The target was the CRISPR-associated protein Cas8c/Csd1, subtype I-C/Dvulg, from Lachnospiraceae.

Target sequence: MSLNEESRNRDYLYGRLLAMADRIEYRTFDRDEDGKRVTNAKRYMNAFAQHPYQTWKVLEERIQPYLQKLDIKERNSYNKTLDEIYELFDEKEFTNNDRLEGLYLLGYHSQSYELKYRPKKAEEEKE

Starting minibinder sequence: GLEELRIENEEDLEELREDFKEFLRNFRKLFREFVRENGGRGSERYRKTIREYKEILKQLKKELKKAFEDYIPEDIEELLEEIEEEIEEVEEEQ

This is the structural model for those sequences.
């Protein structure tokens, strides 16, 4: 699923944020934890859809320790992507806590897909 | 094709299939919550949102066929059909 990096739709952008939170935490799991441990993003996914702004404040805080565990190149890449997403939000839409609809799942899946299954340009320098 | 993906083995393919199933389960849940919270009003915004859910499924089907070379795994296809029928039933009530 192709990521639309130019979308300014609130729901799509929140979906991208949730995928970033999921990936950041997941990347700190040991191999034997895979499939047995649930990220905060997945744990709060339903609450996130219902109250995106309030839930994001919780998730954003909870992912910080995980970001610090990552090597600096990976951490900088995720922080750059997060900043790009924040820049796309209109401030009024970022604070809009109304429930998310279907485009949120497109944003989530597209961002997750990009992180899991496609190399980014920054990653090509490491490969 | 799968040339756009970092899929190197059967385990990666299985993970991809599970990701799509999880998407669809979450999508169905989100749609049901939308209907429960907004049903019975018949507003233009409500009907427009239902159509948006339909378009998202249509786009997802195209992406599935691209990922699995014009083939949709049977379990995924069944779930898609169930969700499509559910959305169509809600749309007809309007």
């Amino acid at each position: 699923m192709s990521l639309n990096e130019e979308s300014r739709n609130r729901d799509y952008l929140y979906g991208r944020l949730l995928a970033m939170a999921d990936r950041i935490e997941y990347r700190t799991f040991d191999r034997d934890e895979d499939g047995k441990r649930v990220t905060n993003a997945k744990r709060y996914m339903n609450a996130f859809a219902q109250h995106p702004y309030q839930t994001w404040k919780v998730l954003e805080e909870r992912i910080q320790p995980y970001l610090q565990k990552l090597d600096i190149k990976e951490r900088n890449s995720y922080n750059k992507t997060l900043d790009e997403i924040y820049e796309l939000f209109d401030e009024k839409e970022f604070t809009n806590n109304d429930r998310l609809e279907g485009l949120y799942l497109l944003g989530y899946h597209s961002q997750s897909y990009e992180l899991k299954y496609r190399p980014k340009k920054a990653e090509e320098e490491k490969e | 094709g799968l040339e756009e993906l970092r899929i190197e083995n059967e385990e990666d393919l299985e993970e991809l299939r599970e990701d799509f199933k999880e998407f669809l389960r979450n999508f169905r849940k989100l749609f049901r919550e939308f209907v429960r919270e907004n049903g019975g009003r018949g507003s233009e915004r409500y009907r427009k949102t239902i159509r948006e859910y339909k378009e998202i499924l249509k786009q997802l089907k195209k992406e599935l066929k691209k990922a699995f070379e014009d083939y949709i795994p049977e379990d995924i296809e069944e779930l898609l059909e169930e969700i499509e029928e559910e959305i169509e039933e809600v749309e007809e009530e309007q």

Every structure and outcome here was predicted by computer, and none was measured.

The first mutant combined E4D, E33T, F34K and N38W. Binder F34 had rested against target E101, while the other three only grazed the target. Built from the starting design, the first parent, this mutant was predicted to be a far weaker binder. It had no reliable placement on the target, so the loss could not be traced to one replacement.

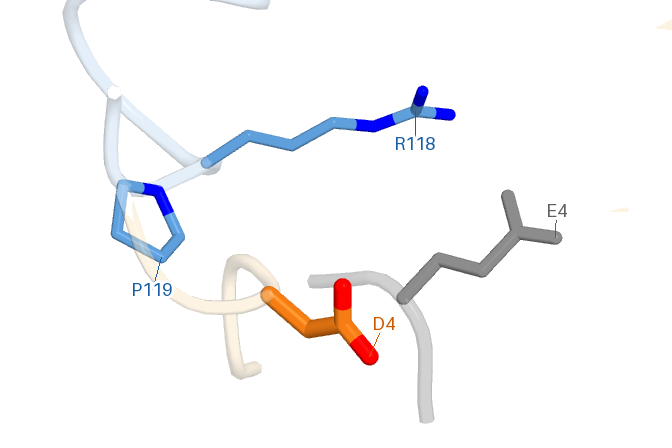
E4D near target R118 and P119, overlaid on the parent's pose, with the old side chain gray, the new one orange and target residues blue. In every panel, a dashed line is a polar contact in that particular model; the text follows the consensus of the predictions, so the two can differ.

The next mutant carried F23R, K29E, L30H and E37N. On the binder's second helix, F23 had lain against target L105, L106 and H109, and L30 against E101, Y104 and L105. Binder K29 had brushed target N46, and E37 had formed a salt bridge with target R99. The model said these replacements greatly weakened the interface. No dependable pose emerged, plausibly because polar side chains now faced a largely hydrophobic patch.

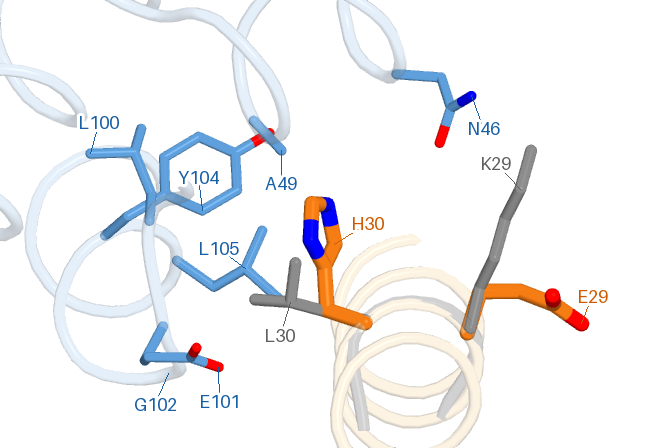
L30H and K29E, overlaid on the parent's pose, near target N46, E101, Y104 and L105.

L13R replaced a second-helix leucine that had no lasting target contact. From what the model said, it likely enhanced binding, and the mutant became the parent. The arginine made no lasting contact either. Elsewhere, binder E22 gained a salt bridge to target K42, while binder F20 and F34 lost their packing. Any benefit was presumably indirect.

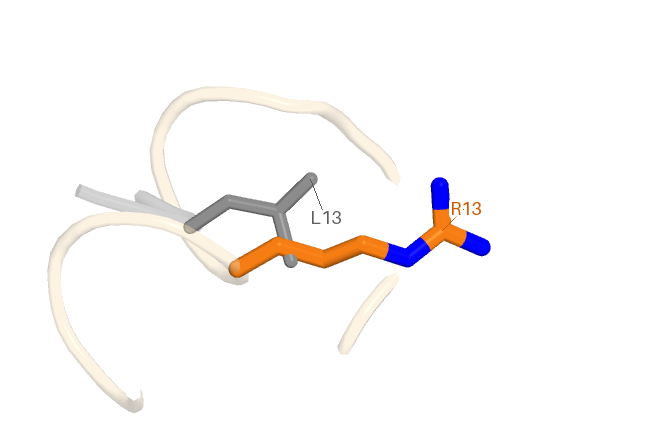
L13R, with no target residue near enough to draw.

R6E and F27L came together. In the parent, R6 had no steady partner on the target, and F27 touched target L105. The mutant was predicted to bind more strongly than the parent, and both replacements were kept. Binder E6 stayed free, L27 still met target L105, and F34 returned to target E101. The smaller residue at 27 may have let the helix settle, but neither replacement was tested alone.

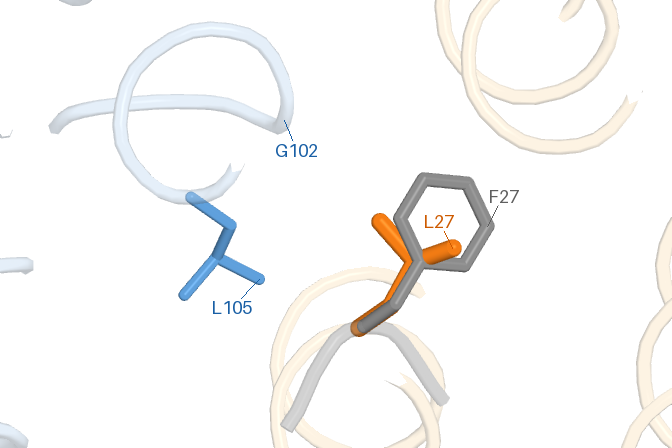
F27L beside target G102 and L105.

F23L replaced the ring that now spanned target M1, L105, L106 and H109. This mutant was the weaker binder in the prediction. Leucine reached only L105 and H109, and although binder I56 picked up target L106 and F20 met target H109, that did not compensate. Hydrophobicity alone seemed insufficient at position 23 without the ring's breadth.

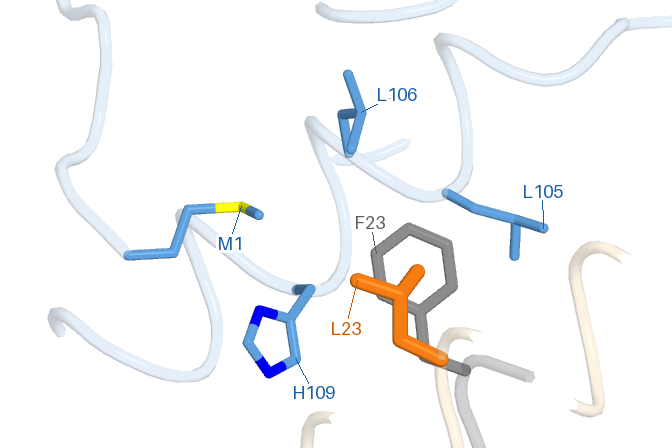
F23L among target M1, L105, L106 and H109.

E37R reversed the charge of the binder residue paired with target R99. The model said the interface remained about as strong, and the parent was retained. The arginine lay against R99 despite their like charges and formed a salt bridge with target E101. With both charges available nearby on the target, one pairing apparently substituted for the other.

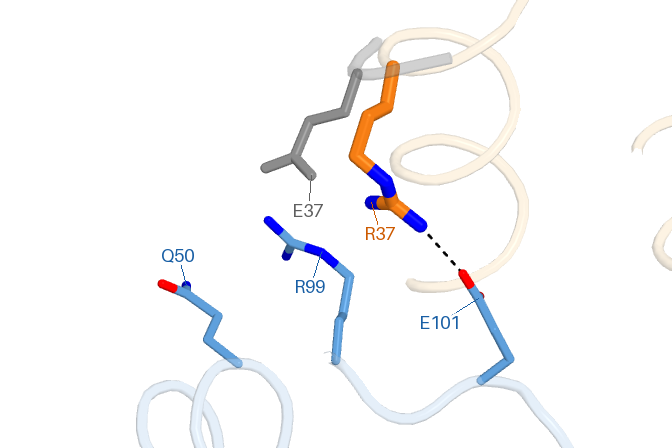
E37R near target Q50, R99 and E101.

L5E and L16A replaced two binder leucines that had packed against target Y113 and Y117, with L16 also making a backbone hydrogen bond to Y117. By the model's account, the pair likely diminished binding. Neither new residue held a target contact. A charged glutamate and a short alanine probably left the tyrosine rings without their hydrophobic cover.

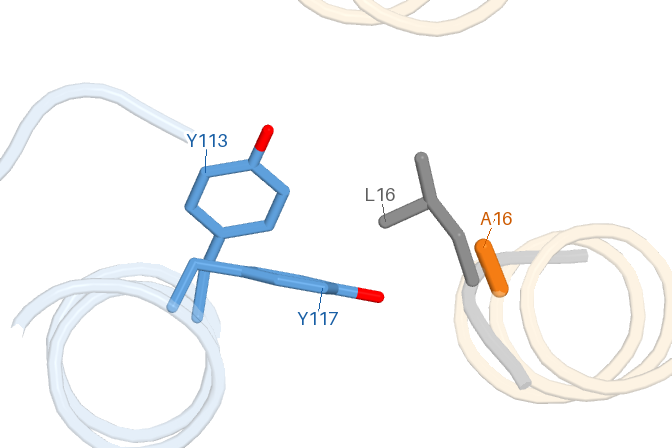
L16A beside target Y113 and Y117.

E22D and F23M altered a glutamate that skimmed target K42 and the neighboring phenylalanine, with its four target partners. The mutant was expected to bind less strongly than the parent. Binder D22 had no steady contact, and M23 kept target M1 and H109 but missed both leucines. Binder I56 and L60 moved onto target L106, yet flexible methionine seemed a poor substitute for a flat ring.

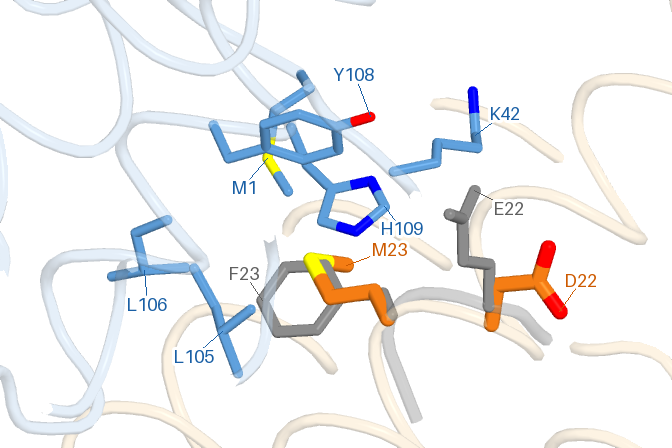
F23M and E22D near target M1, K42, L105, L106 and H109.

F23N and E33Y changed the same ring and a glutamate that had hydrogen-bonded to target Q50. The result was predicted to be a much weaker binder than the parent. Binder N23 touched only target H109, and Y33 scarcely reached Q50. A small polar amide was probably ill suited to the target's leucines, though the lost hydrogen bond may also have mattered.

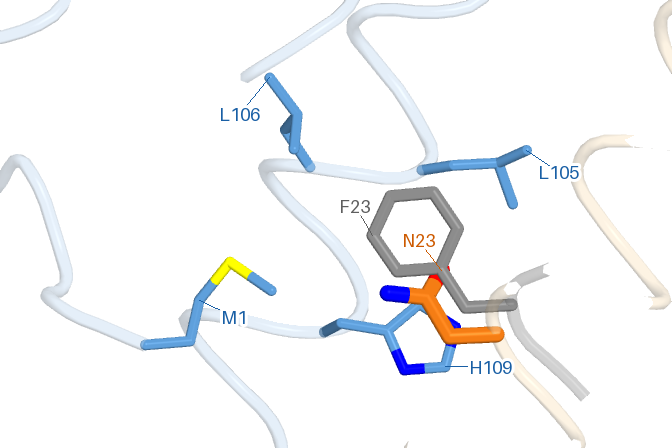
F23N facing target M1, L105, L106 and H109.

Another mutant combined E15Q, E22P, L27F and L60F. Binder E15 had formed a salt bridge with target K116, L27 had packed against target L105, and E22 and L60 had grazed target K42 and M1, respectively. The model said the interface was severely weakened. It found no trustworthy pose. Proline lacks the backbone NH that a helix needs, making E22P a suspect, although the lost charge and added bulk could have contributed.

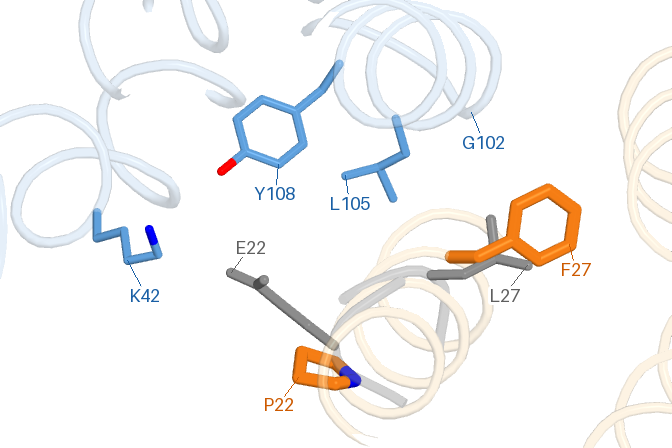
L27F and E22P near target K42, G102, L105 and Y108.

E4L and F23A replaced a glutamate that just reached target K121 and, again, the ring at position 23. Going by the model, they likely reduced binding sharply. Binder L4 made no steady contact, and A23 retained only target H109. Binder I56 and L60 again met target L106, but a methyl group presumably left too much of the ring's space empty.

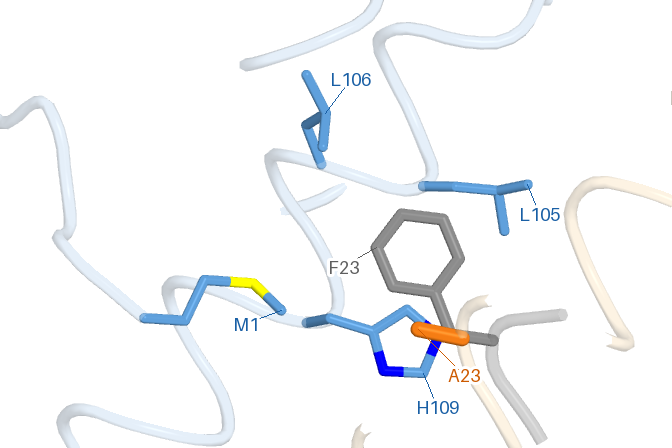
F23A facing target M1, L105, L106 and H109.

L5V, E8W, L16A and D19I were made together. Binder L5 and L16 had covered target Y113 and Y117, and E8 had sat near the like-charged target E124. Binder D19 had made a salt bridge to target K116 and a hydrogen bond to Y117. Predicted binding was far weaker than the parent's. None of the new residues more than brushed the target. The larger loss than with L5E and L16A suggested a role for D19's polar bonds, without isolating it.

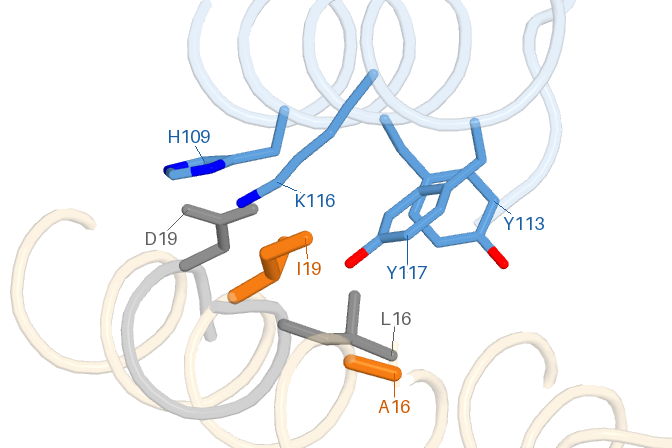
D19I and L16A near target H109, Y113, K116 and Y117.

L16W and D19M changed two of those same binder residues, which had both engaged target Y117, with D19 also holding K116. This mutant was computed to be a far weaker binder. Both new side chains packed against target Y113, and the tryptophan hydrogen-bonded to it, but their links to K116 and Y117 were gone. Extra bulk on one tyrosine apparently could not replace those specific pairings.

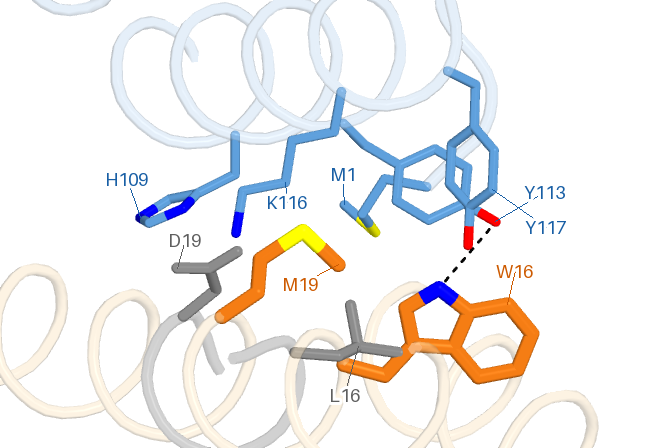
D19M and L16W near target Y113, K116 and Y117.

E8Y, F20D, K29E and F34L followed. Binder E8 had been near target E124, F20 had lacked a steady contact, K29 had hydrogen-bonded to target N46, and F34 had leaned on target E101. The model said these replacements weakened the interface greatly. Binder D20 gained a hydrogen bond to target H109, and E33 a salt bridge to target R99. However, Y8 and E29 held nothing, and L34, T49 and Y53 all lacked the parent's contacts with target E101, which may have outweighed the gains.

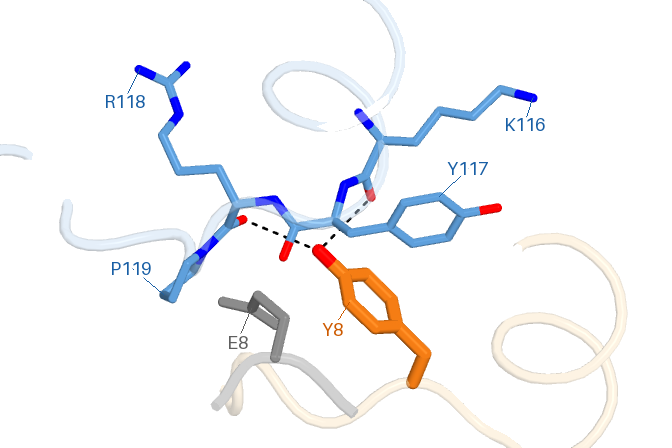
E8Y near target K116, Y117, R118 and P119, with the parent overlaid on the mutant's pose.

F20H and L27V replaced a phenylalanine without lasting target contact and a leucine resting on target L105. From the model's estimate, they likely diminished binding by a wide margin. Binder H20 packed against and hydrogen-bonded to target H109, and V27 still touched L105, so the new residues' contacts did not explain the loss. F20 may have supported the binder's own core, and valine is less comfortable in helices than leucine.

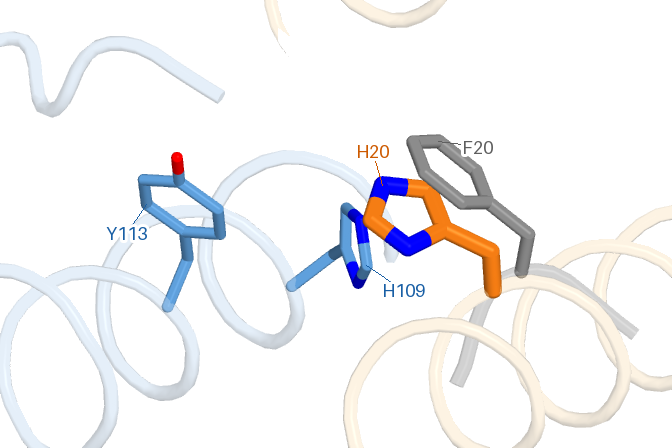
F20H near target H109 and Y113.

N26Q, L30F, E63D and E88N formed the next mutant. Binder N26 had touched target L105, L30 had met target E101, Y104 and L105, and E63 had lain against target M1, while E88 had no steady contact. The mutant was predicted to bind more strongly and became the parent. Binder Q26 added a hydrogen bond to target H109, and F30 added packing against target A49. Contacts at 63 and 88 were unchanged. The longer amide and broader ring plausibly filled the site better, though credit belonged to the set.

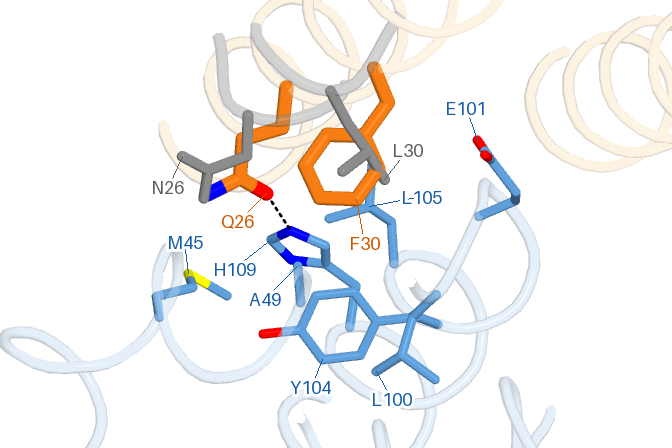
L30F and N26Q near target A49, E101, Y104, L105 and H109.

F23L was tried on this new parent, where the ring still touched target M1, L105, L106 and H109. The mutant was the weaker binder by prediction. Leucine kept all but L106, and binder L16 lost its hold on target Y117. As before, the ring's reach to L106 appeared to matter.

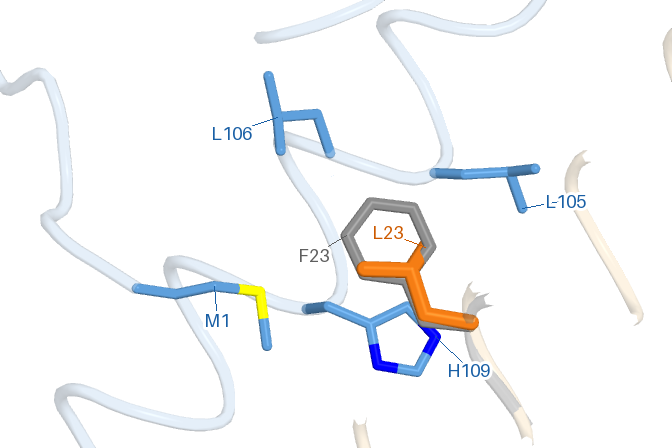
F23L beside target M1, L105, L106 and H109.

L57A shortened a third-helix leucine with no steady target contact. The model said the interface was essentially intact, and the parent was retained. Alanine made no contact either, and the binder apparently tolerated the smaller side chain there.

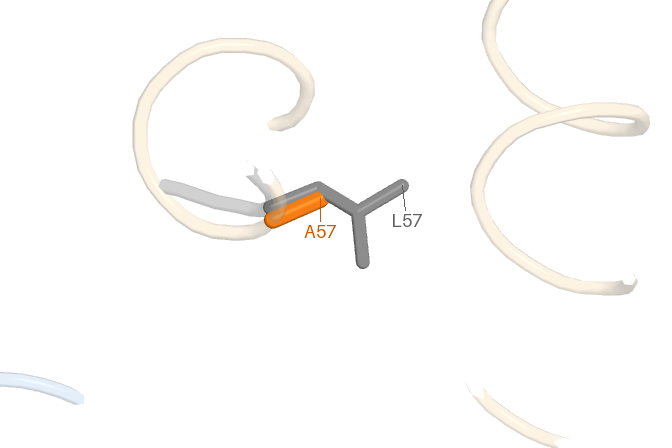
L57A, with no target residue within drawing range.

The best design carried R6E, L13R, N26Q, F27L, L30F, E63D and E88N. It was predicted to bind far better than the start, with a confidently modelled interface.

Final sequence: GLEELEIENEEDREELREDFKEFLRQLRKFFREFVRENGGRGSERYRKTIREYKEILKQLKKDLKKAFEDYIPEDIEELLEEIEEEINEVEEEQ

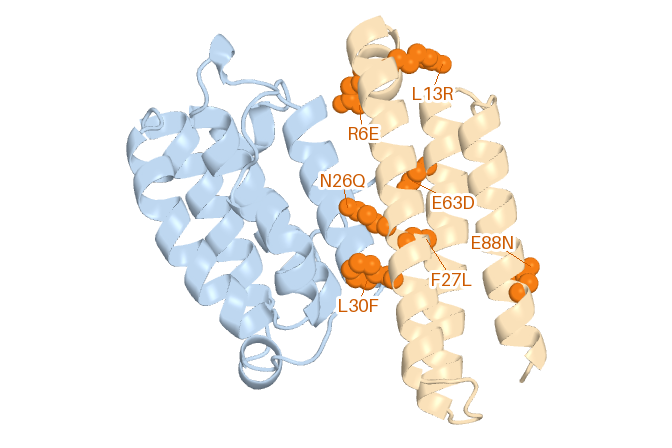
The final complex, with the target pale blue, the binder pale orange and side chains differing from the start as orange spheres.

The predictions favored a binder whose second helix covered the target's hydrophobic patch around L105 and L106. Phenylalanine at binder position 23 had the clearest support, since every mutant lacking it fared worse. Beside it, the best design used leucine at 27, an aromatic ring at 30 and a long amide at 26 that reached target H109. Near target Y113, K116 and Y117, the predictions favored leucine at binder position 16 and acidic residues at 15 and 19, though these were only changed in combinations. Binder F34, Y53 and I56 covered target E101 to L103, but the last two were never varied. Position 37 accepted either charge.

The changes to avoid, by these predictions, were smaller or polar residues at 23 and, less certainly, polar residues at 20 or 30, proline within the second helix, and trading D19's polar bonds for hydrophobic bulk.